Redesigning a minibinder for an archaeal thioredoxin family protein

Target, an archaeal thioredoxin family protein: MPHRIEVFTGNCPLCRSLLDDIEAGKCSGCSLVSYNMSENPPQALHYEVGVVPTVVIDGEIKIEGKPDMPFVCDNDTYAHFRKKYPLRMRP

Starting binder, 87 residues: GNVPKEMRAKVKPKDVKEMLEWMFEEAKKILKKYGKGAIVKFELFFKDKNDKDSEVKLIFTKNGVEIEATNKEIEALAKKLAKIFLQ

Predicted starting complex, target first:
């Protein structure tokens, strides 16, 4: 199942390392888009991004900082992220 | 594009030192590029060895760096790096 992965970054090496991990682990049908916080992306306001790196998946998962497990494209990994890091929007 | 004046980062405990060292080097680059009026503010959030929320805040100007930290070990590291920063 294709996933949409949005990564909010600074210019730090840990953000680059995370992007490399996600590119290596995502399936071919998934998309990866990165936003640099220095450019004030409107998506950062929409998801209430306050720290880098932040990873948003399918608009339903929001991970602040580097994930607690390797990023691999399988249902168990996404199920884990969905359970542990649900995106929460202000009502 | 613009070089960010501030950045807030959240990292795992094992990466705190590397990130702090990077922040000092990056601030030097920004201040060199943008001159005497520039202000750079970096905040780093992490869990300490007791799994408690900790942070360090750094404010860089032409006159030096202001350090606010909740972790004494990281504060000491930041102060050591601050002495090098003024070389």
């Amino acid at each position: 199942m294709p996933h949409r992965i949005e990564v909010f970054t600074g210019n730090c090496p840990l953000c680059r390392s995370l992007l490399d991990d996600i590119e290596a682990g995502k399936c071919s049908g998934c998309s990866l888009v990165s936003y640099n916080m220095s450019e004030n992306p409107p998506q950062a306001l929409h998801y209430e991004v306050g720290v880098v790196p932040t990873v948003v998946i399918d608009g339903e998962i929001k991970i602040e900082g580097k994930p607690d497990m390797p990023f691999v494209c399988d249902n168990d990994t996404y199920a884990h992220f969905r359970k542990k890091y649900p995106l929460r929007m202000r009502p | 594009g613009n070089v960010p004046k501030e950045m807030r980062a959240k990292v795992k405990p094992k990466d705190v030192k590397e990130m702090l060292e990077w922040m000092f080097e990056e601030a030097k680059k920004i201040l060199k590029k943008y001159g005497k009026g520039a202000i750079v503010k970096f905040e780093l959030f992490f869990k300490d060895k007791n799994d408690k929320d900790s942070e360090v805040k750094l404010i860089f100007t032409k006159n030096g760096v202001e350090i606010e930290a909740t972790n004494k070990e990281i504060e000491a590291l930041a102060k050591k790096l601050a002495k090098i920063f003024l070389q």

The binder's first strand forms backbone hydrogen bonds with the target's Val52, while its first helix covers the target's Asn11 to Leu14. All structures and binding effects here come from computation, not experiment. Each round alters the parent sequence, the best binder so far.

Problem. Binder Lys10 packs against target Val51 and Glu64 and pairs backbones with Val52. What does K10L do?

Solution. It is predicted to be tolerated, but is not kept. Leucine retains these contacts and adds target Gly65, suggesting that the charge is dispensable.

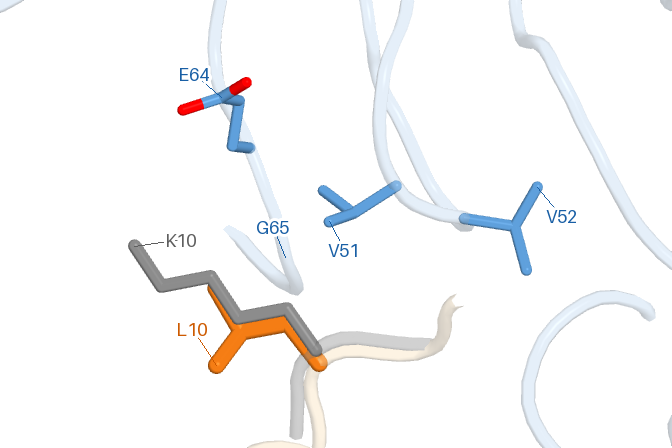
K10L beside target Val51, Val52, Glu64 and Gly65, with the old side chain gray, the new orange and the target blue. In every panel, a dashed line is a polar contact in that particular model; the description keeps to bonds found in a majority of the models.

Problem. Binder Arg8 pairs backbones with target Val52, and binder Asp15 touches target Leu14. How does R8G/D15A fare?

Solution. It is predicted to be severely damaging, with no reliable placement on the target. Flexible glycine may loosen the strand, though Ala15 could share the blame.

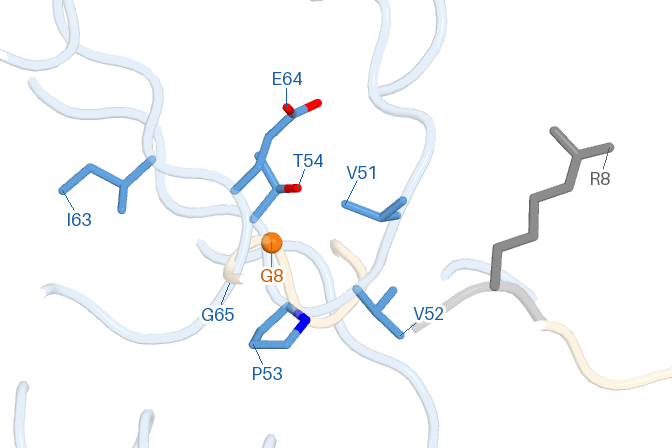
R8G overlaid on the parent's pose, near target Val51, Val52 and Pro53.

Problem. Binder Met7, in a loop, rests on target Gly10 and Val52. What about M7L?

Solution. The prediction hardly moves, and the parent stays. Leucine touches only Val52, apparently an adequate hydrophobic substitute.

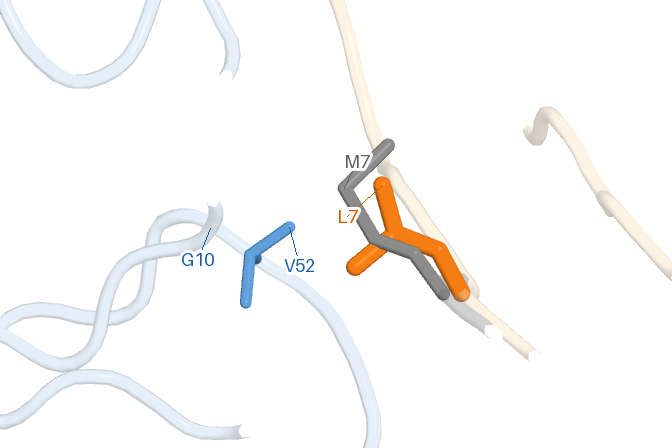
M7L with target Gly10 and Val52.

Problem. Binder Lys12 lies against target Lys66, while binder Glu66 has no lasting target contact. What follows from K12P/E66K?

Solution. The pair comes out ahead in the prediction and becomes the parent sequence. Pro12 packs against target Lys66 and Asp68. Target Lys66 also gains a backbone hydrogen bond with binder Lys10 and a salt bridge with binder Asp15. Proline may stiffen the loop and relieve charge repulsion, but its effect is not isolated.

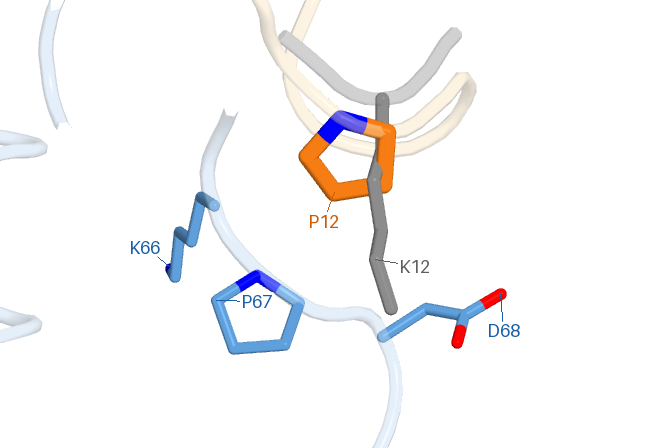
K12P with target Lys66, Pro67 and Asp68.

Problem. Binder Lys10 now touches target Val51 and Gly65 and bonds to the backbones of Val52 and Lys66. What does K10L do here?

Solution. It is about level by the score, so the parent stands. Leucine adds packing on target Glu64, while target Lys66 loses the backbone bond and salt bridge. These changes may offset each other.

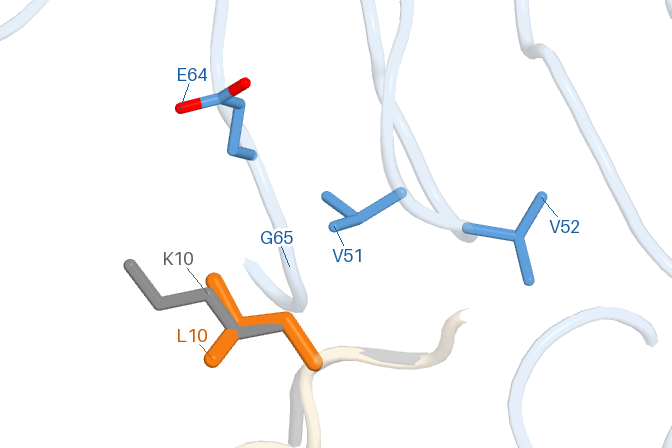
K10L among target Val51, Val52, Glu64 and Gly65.

Problem. Binder Met7, Arg8 and Lys10 all meet target Val52, the latter two through their backbones. What happens with M7N/R8K/K10E?

Solution. It is far inferior by the score, and no dependable pose emerges. Glu10 might be repelled by target Glu64, but the three replacements cannot be separated.

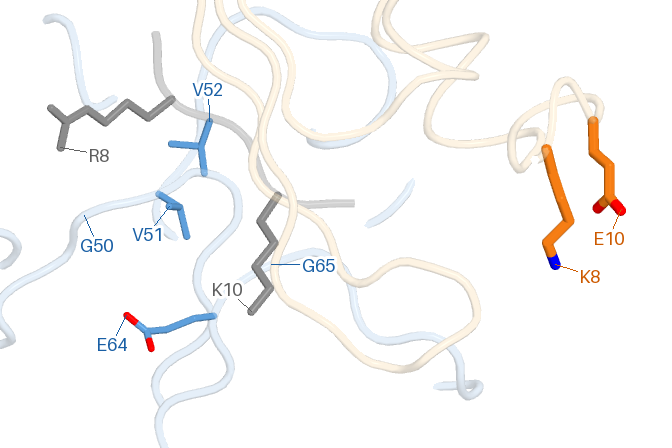
K10E and R8K overlaid on the parent's pose, near target Gly50, Val52 and Glu64.

Problem. Binder Met7 packs against target Val52, binder Ala9 grazes it, and binder Ile59 has no steady partner on the target. How does M7L/A9V/I59T compare?

Solution. It is predicted to stabilize the complex and is carried forward. The binder shifts, with Leu7 against target Gly10 and Val52, and Val9 against Val52. Binder Gly1 and Asn2 hydrogen-bond to target Asn11 and Asn36 respectively, while the backbone bond and salt bridge to target Lys66 disappear. Valine's preference for strands may help, though the credit is shared.

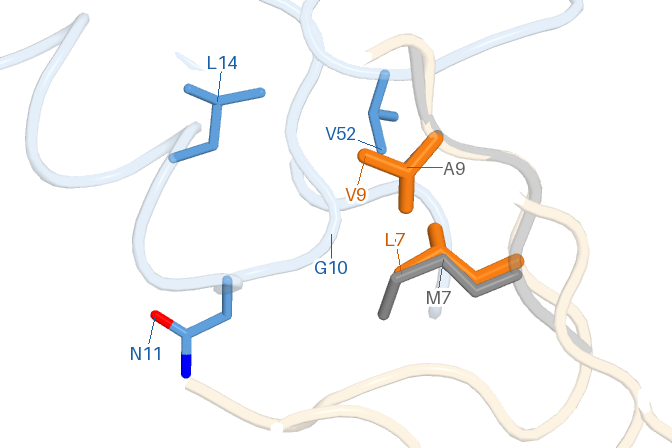
M7L and A9V with target Gly10, Asn11, Leu14 and Val52.

Problem. Binder Val11 packs against target Leu14. What is the effect of V11A?

Solution. It is superior by the score, giving a new parent sequence. Alanine only brushes Leu14, and binder Val9 eases off target Val52, but binder Arg8 gains a hydrogen bond to the backbone of target Gly50. The smaller side chain may let the strand settle more favorably.

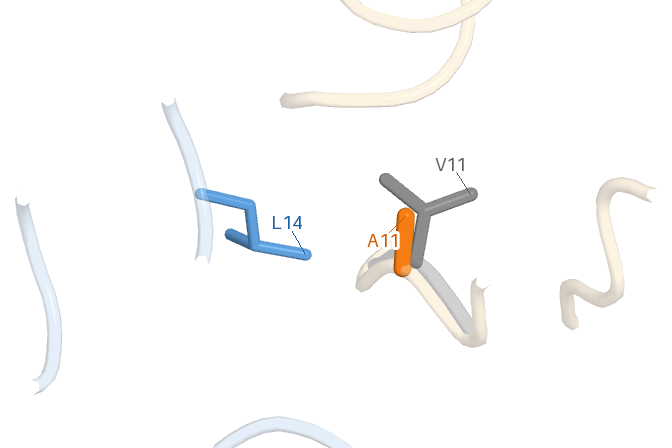
V11A next to target Leu14.

Problem. Binder Lys10 contacts target Val51, Val52, Glu64 and Gly65, and binder Met19 covers target Cys12, Pro13 and Leu14. Binder Lys80 has no steady target contact. What does K10L/M19E/K80R do?

Solution. The prediction is essentially unchanged, and the set is dropped. Leu10 keeps lysine's contacts. Glu19 packs against target Cys12 and Leu14 and hydrogen-bonds to the Leu14 backbone, perhaps compensating for lost contacts at binder positions 1 to 3.

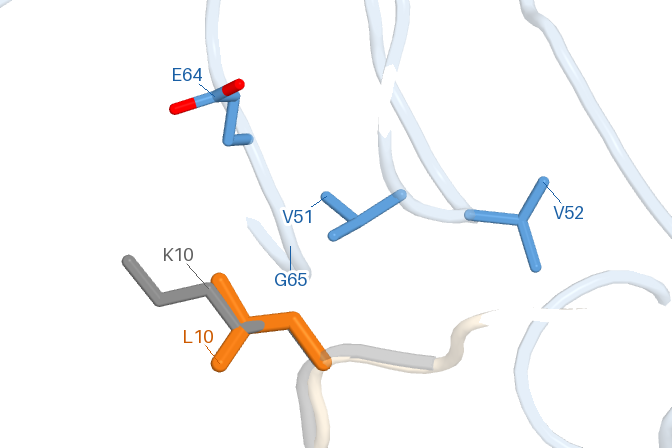
K10L against target Val51, Val52, Glu64 and Gly65.

Problem. Binder Leu7 sits on target Gly10 and Val52. How does its isomer fare in L7I?

Solution. It is predicted to destabilize the complex greatly. Isoleucine scarcely reaches either residue, and binder positions 1 to 3 let go of the target. The previous round lost those terminal contacts without a net cost, so branching close to the backbone may be the trouble.

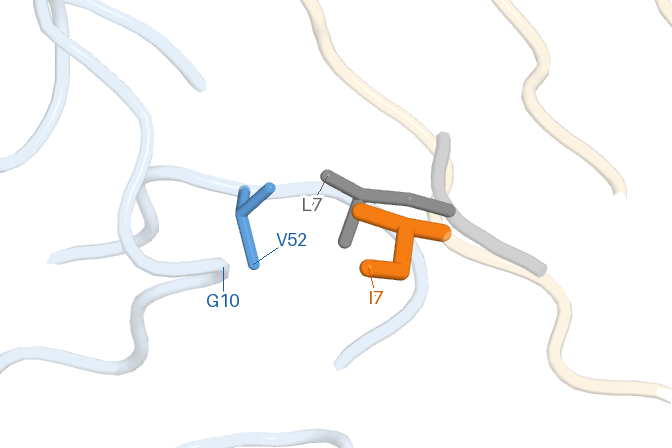
L7I with target Gly10 and Val52.

Problem. Binder Val9 lightly touches target Leu14 and Val52. What does V9N bring?

Solution. It falls far behind in the prediction, with no trustworthy pose. Asparagine is polar and less suited to strands, so it probably fits poorly beside these hydrophobic residues.

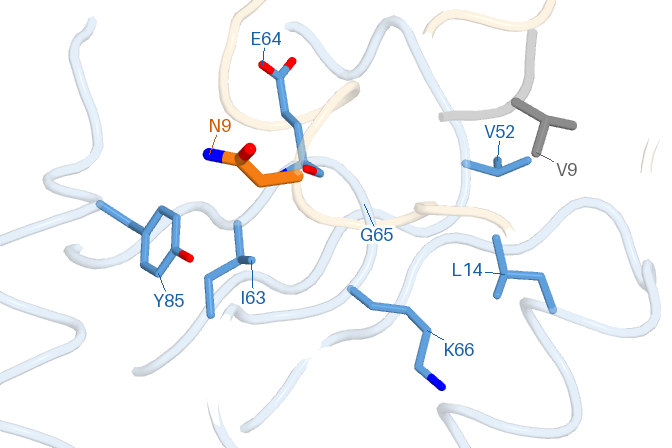
V9N overlaid on the parent's pose, near target Leu14 and Val52.

Problem. Binder Arg8 bonds to target Gly50 and Val52, Lys10 lies on target Val51, Glu64 and Gly65, and Met19 covers target Cys12 to Leu14. What about R8M/K10F/M19V?

Solution. The set is predicted to be very damaging. Backbone pairing with target Val52 survives, but Met8 lacks the Gly50 bond, Phe10 misses Glu64, and Val19 hardly reaches Leu14. Binder Phe45 also leaves target Val51. Any of these losses could contribute.

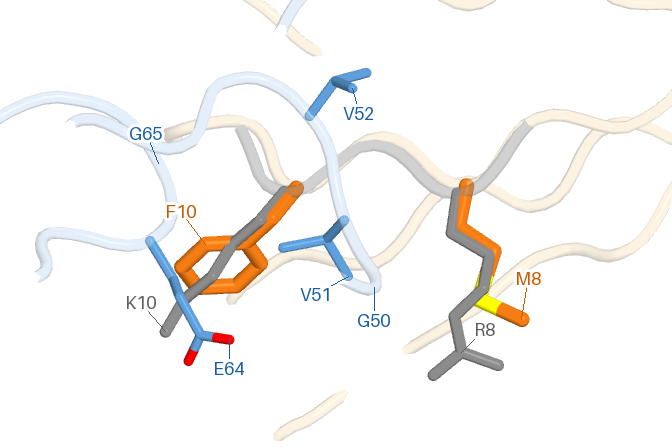
K10F and R8M with target Gly50, Val51, Val52, Glu64 and Gly65.

Problem. Binder Leu7 touches target Gly10 and Val52, Lys10 rests on target Val51, Glu64 and Gly65, and Met19 lies over target Cys12 to Leu14. How does L7N/K10L/M19E fare?

Solution. It is predicted to be advantageous and becomes the parent sequence. Leu10 keeps lysine's contacts, and Glu19 again bonds to the target's Leu14 backbone. Asn7 has no steady target contact and binder positions 1 to 3 disengage, but binder Lys5 and Glu6 now reach target Met37, with Glu6 also on Ser38. Since K10L/M19E/K80R was neutral, Asn7 may help by reshaping the loop, although it is never tested alone.

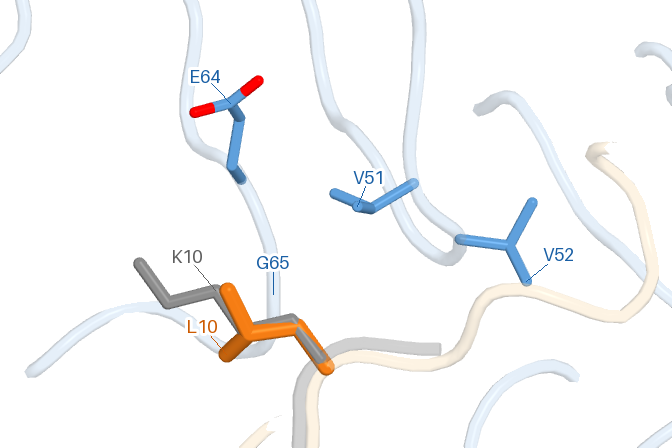
K10L alongside target Val51, Val52, Glu64 and Gly65.

Problem. Binder Glu6 touches target Met37 and Ser38, binder Lys14 sits near the like-charged target Lys66, and binder Glu19 bonds to target Leu14. What does E6Y/K14Q/E19P do?

Solution. It is greatly inferior by the score and finds no convincing pose. Proline cannot make glutamate's hydrogen bond and may disrupt the helix, though the other replacements could also matter.

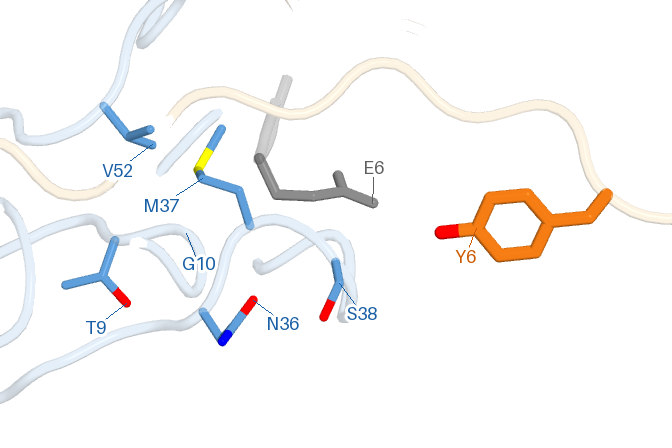
E6Y overlaid on the parent's pose, near target Asn36, Met37 and Ser38.

Problem. Binder Glu6 meets target Met37 and Ser38, Pro12 meets target Leu14 and Lys66, and Glu19 meets target Cys12 and Leu14. What follows from E6K/P12R/E19D?

Solution. The prediction puts it far behind, without a credible pose. Arg12 may repel target Lys66, and the shorter Asp19 may miss the Leu14 backbone, but no single cause is established.

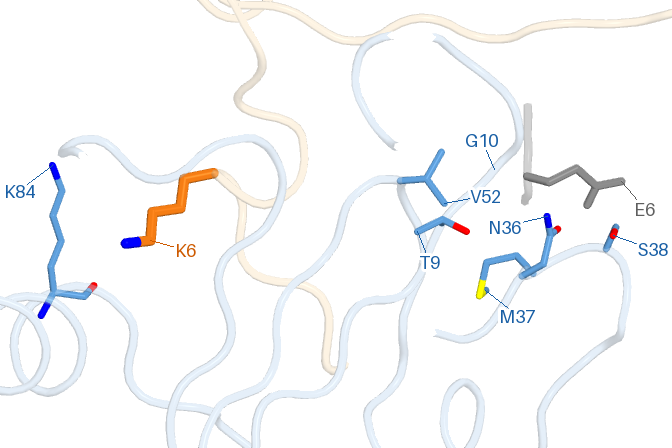
E6K overlaid on the parent's pose, near target Asn36, Met37 and Ser38.

Problem. Binder Lys5 and Glu6 rest on target Met37, and binder Trp22 spans target Asn11, Cys12 and Pro13. How does K5T/E6L/W22M compare?

Solution. It is predicted to destabilize the complex severely, leaving the placement uncertain. Methionine may not match tryptophan's broad ring, though the loop replacements could equally be responsible.

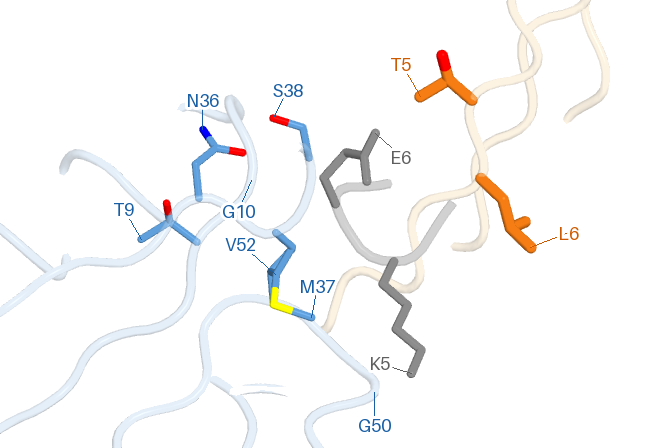
E6L and K5T overlaid on the parent's pose, near target Asn36, Met37 and Ser38.

The best design overall carries M7N/A9V/K10L/V11A/K12P/M19E/I59T/E66K. It is far superior to the start by the score, and its interface is modelled with confidence.

Final binder: GNVPKENRVLAPPKDVKEELEWMFEEAKKILKKYGKGAIVKFELFFKDKNDKDSEVKLTFTKNGVKIEATNKEIEALAKKLAKIFLQ

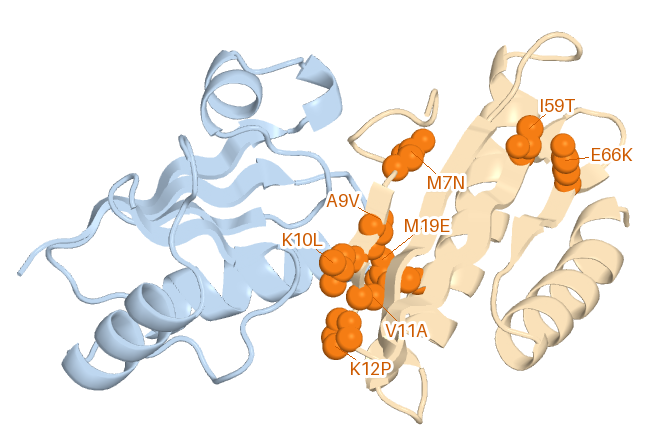
The final complex, with the target pale blue, the binder pale orange and side chains differing from the start as orange spheres.

For this target, the predictions favor a binder strand whose positions 8 and 10 pair with the backbone of target Val52. They favor arginine at 8 to reach target Gly50, a small hydrophobic residue at 9, leucine or lysine at 10, and alanine over valine at 11. In the best model, binder Pro12 lies against target Lys66, Phe45 against target Val51, and Lys5 and Glu6 against target Met37. Long side chains at 19, glutamate or methionine, join Trp22 over the target's Asn11 to Leu14.

The clearest predicted liabilities are isoleucine at binder position 7 and asparagine at 9. Replacing Glu6, Arg8 or Trp22, or putting valine, proline or aspartate at 19, also looks risky, though that evidence comes only from combined replacements.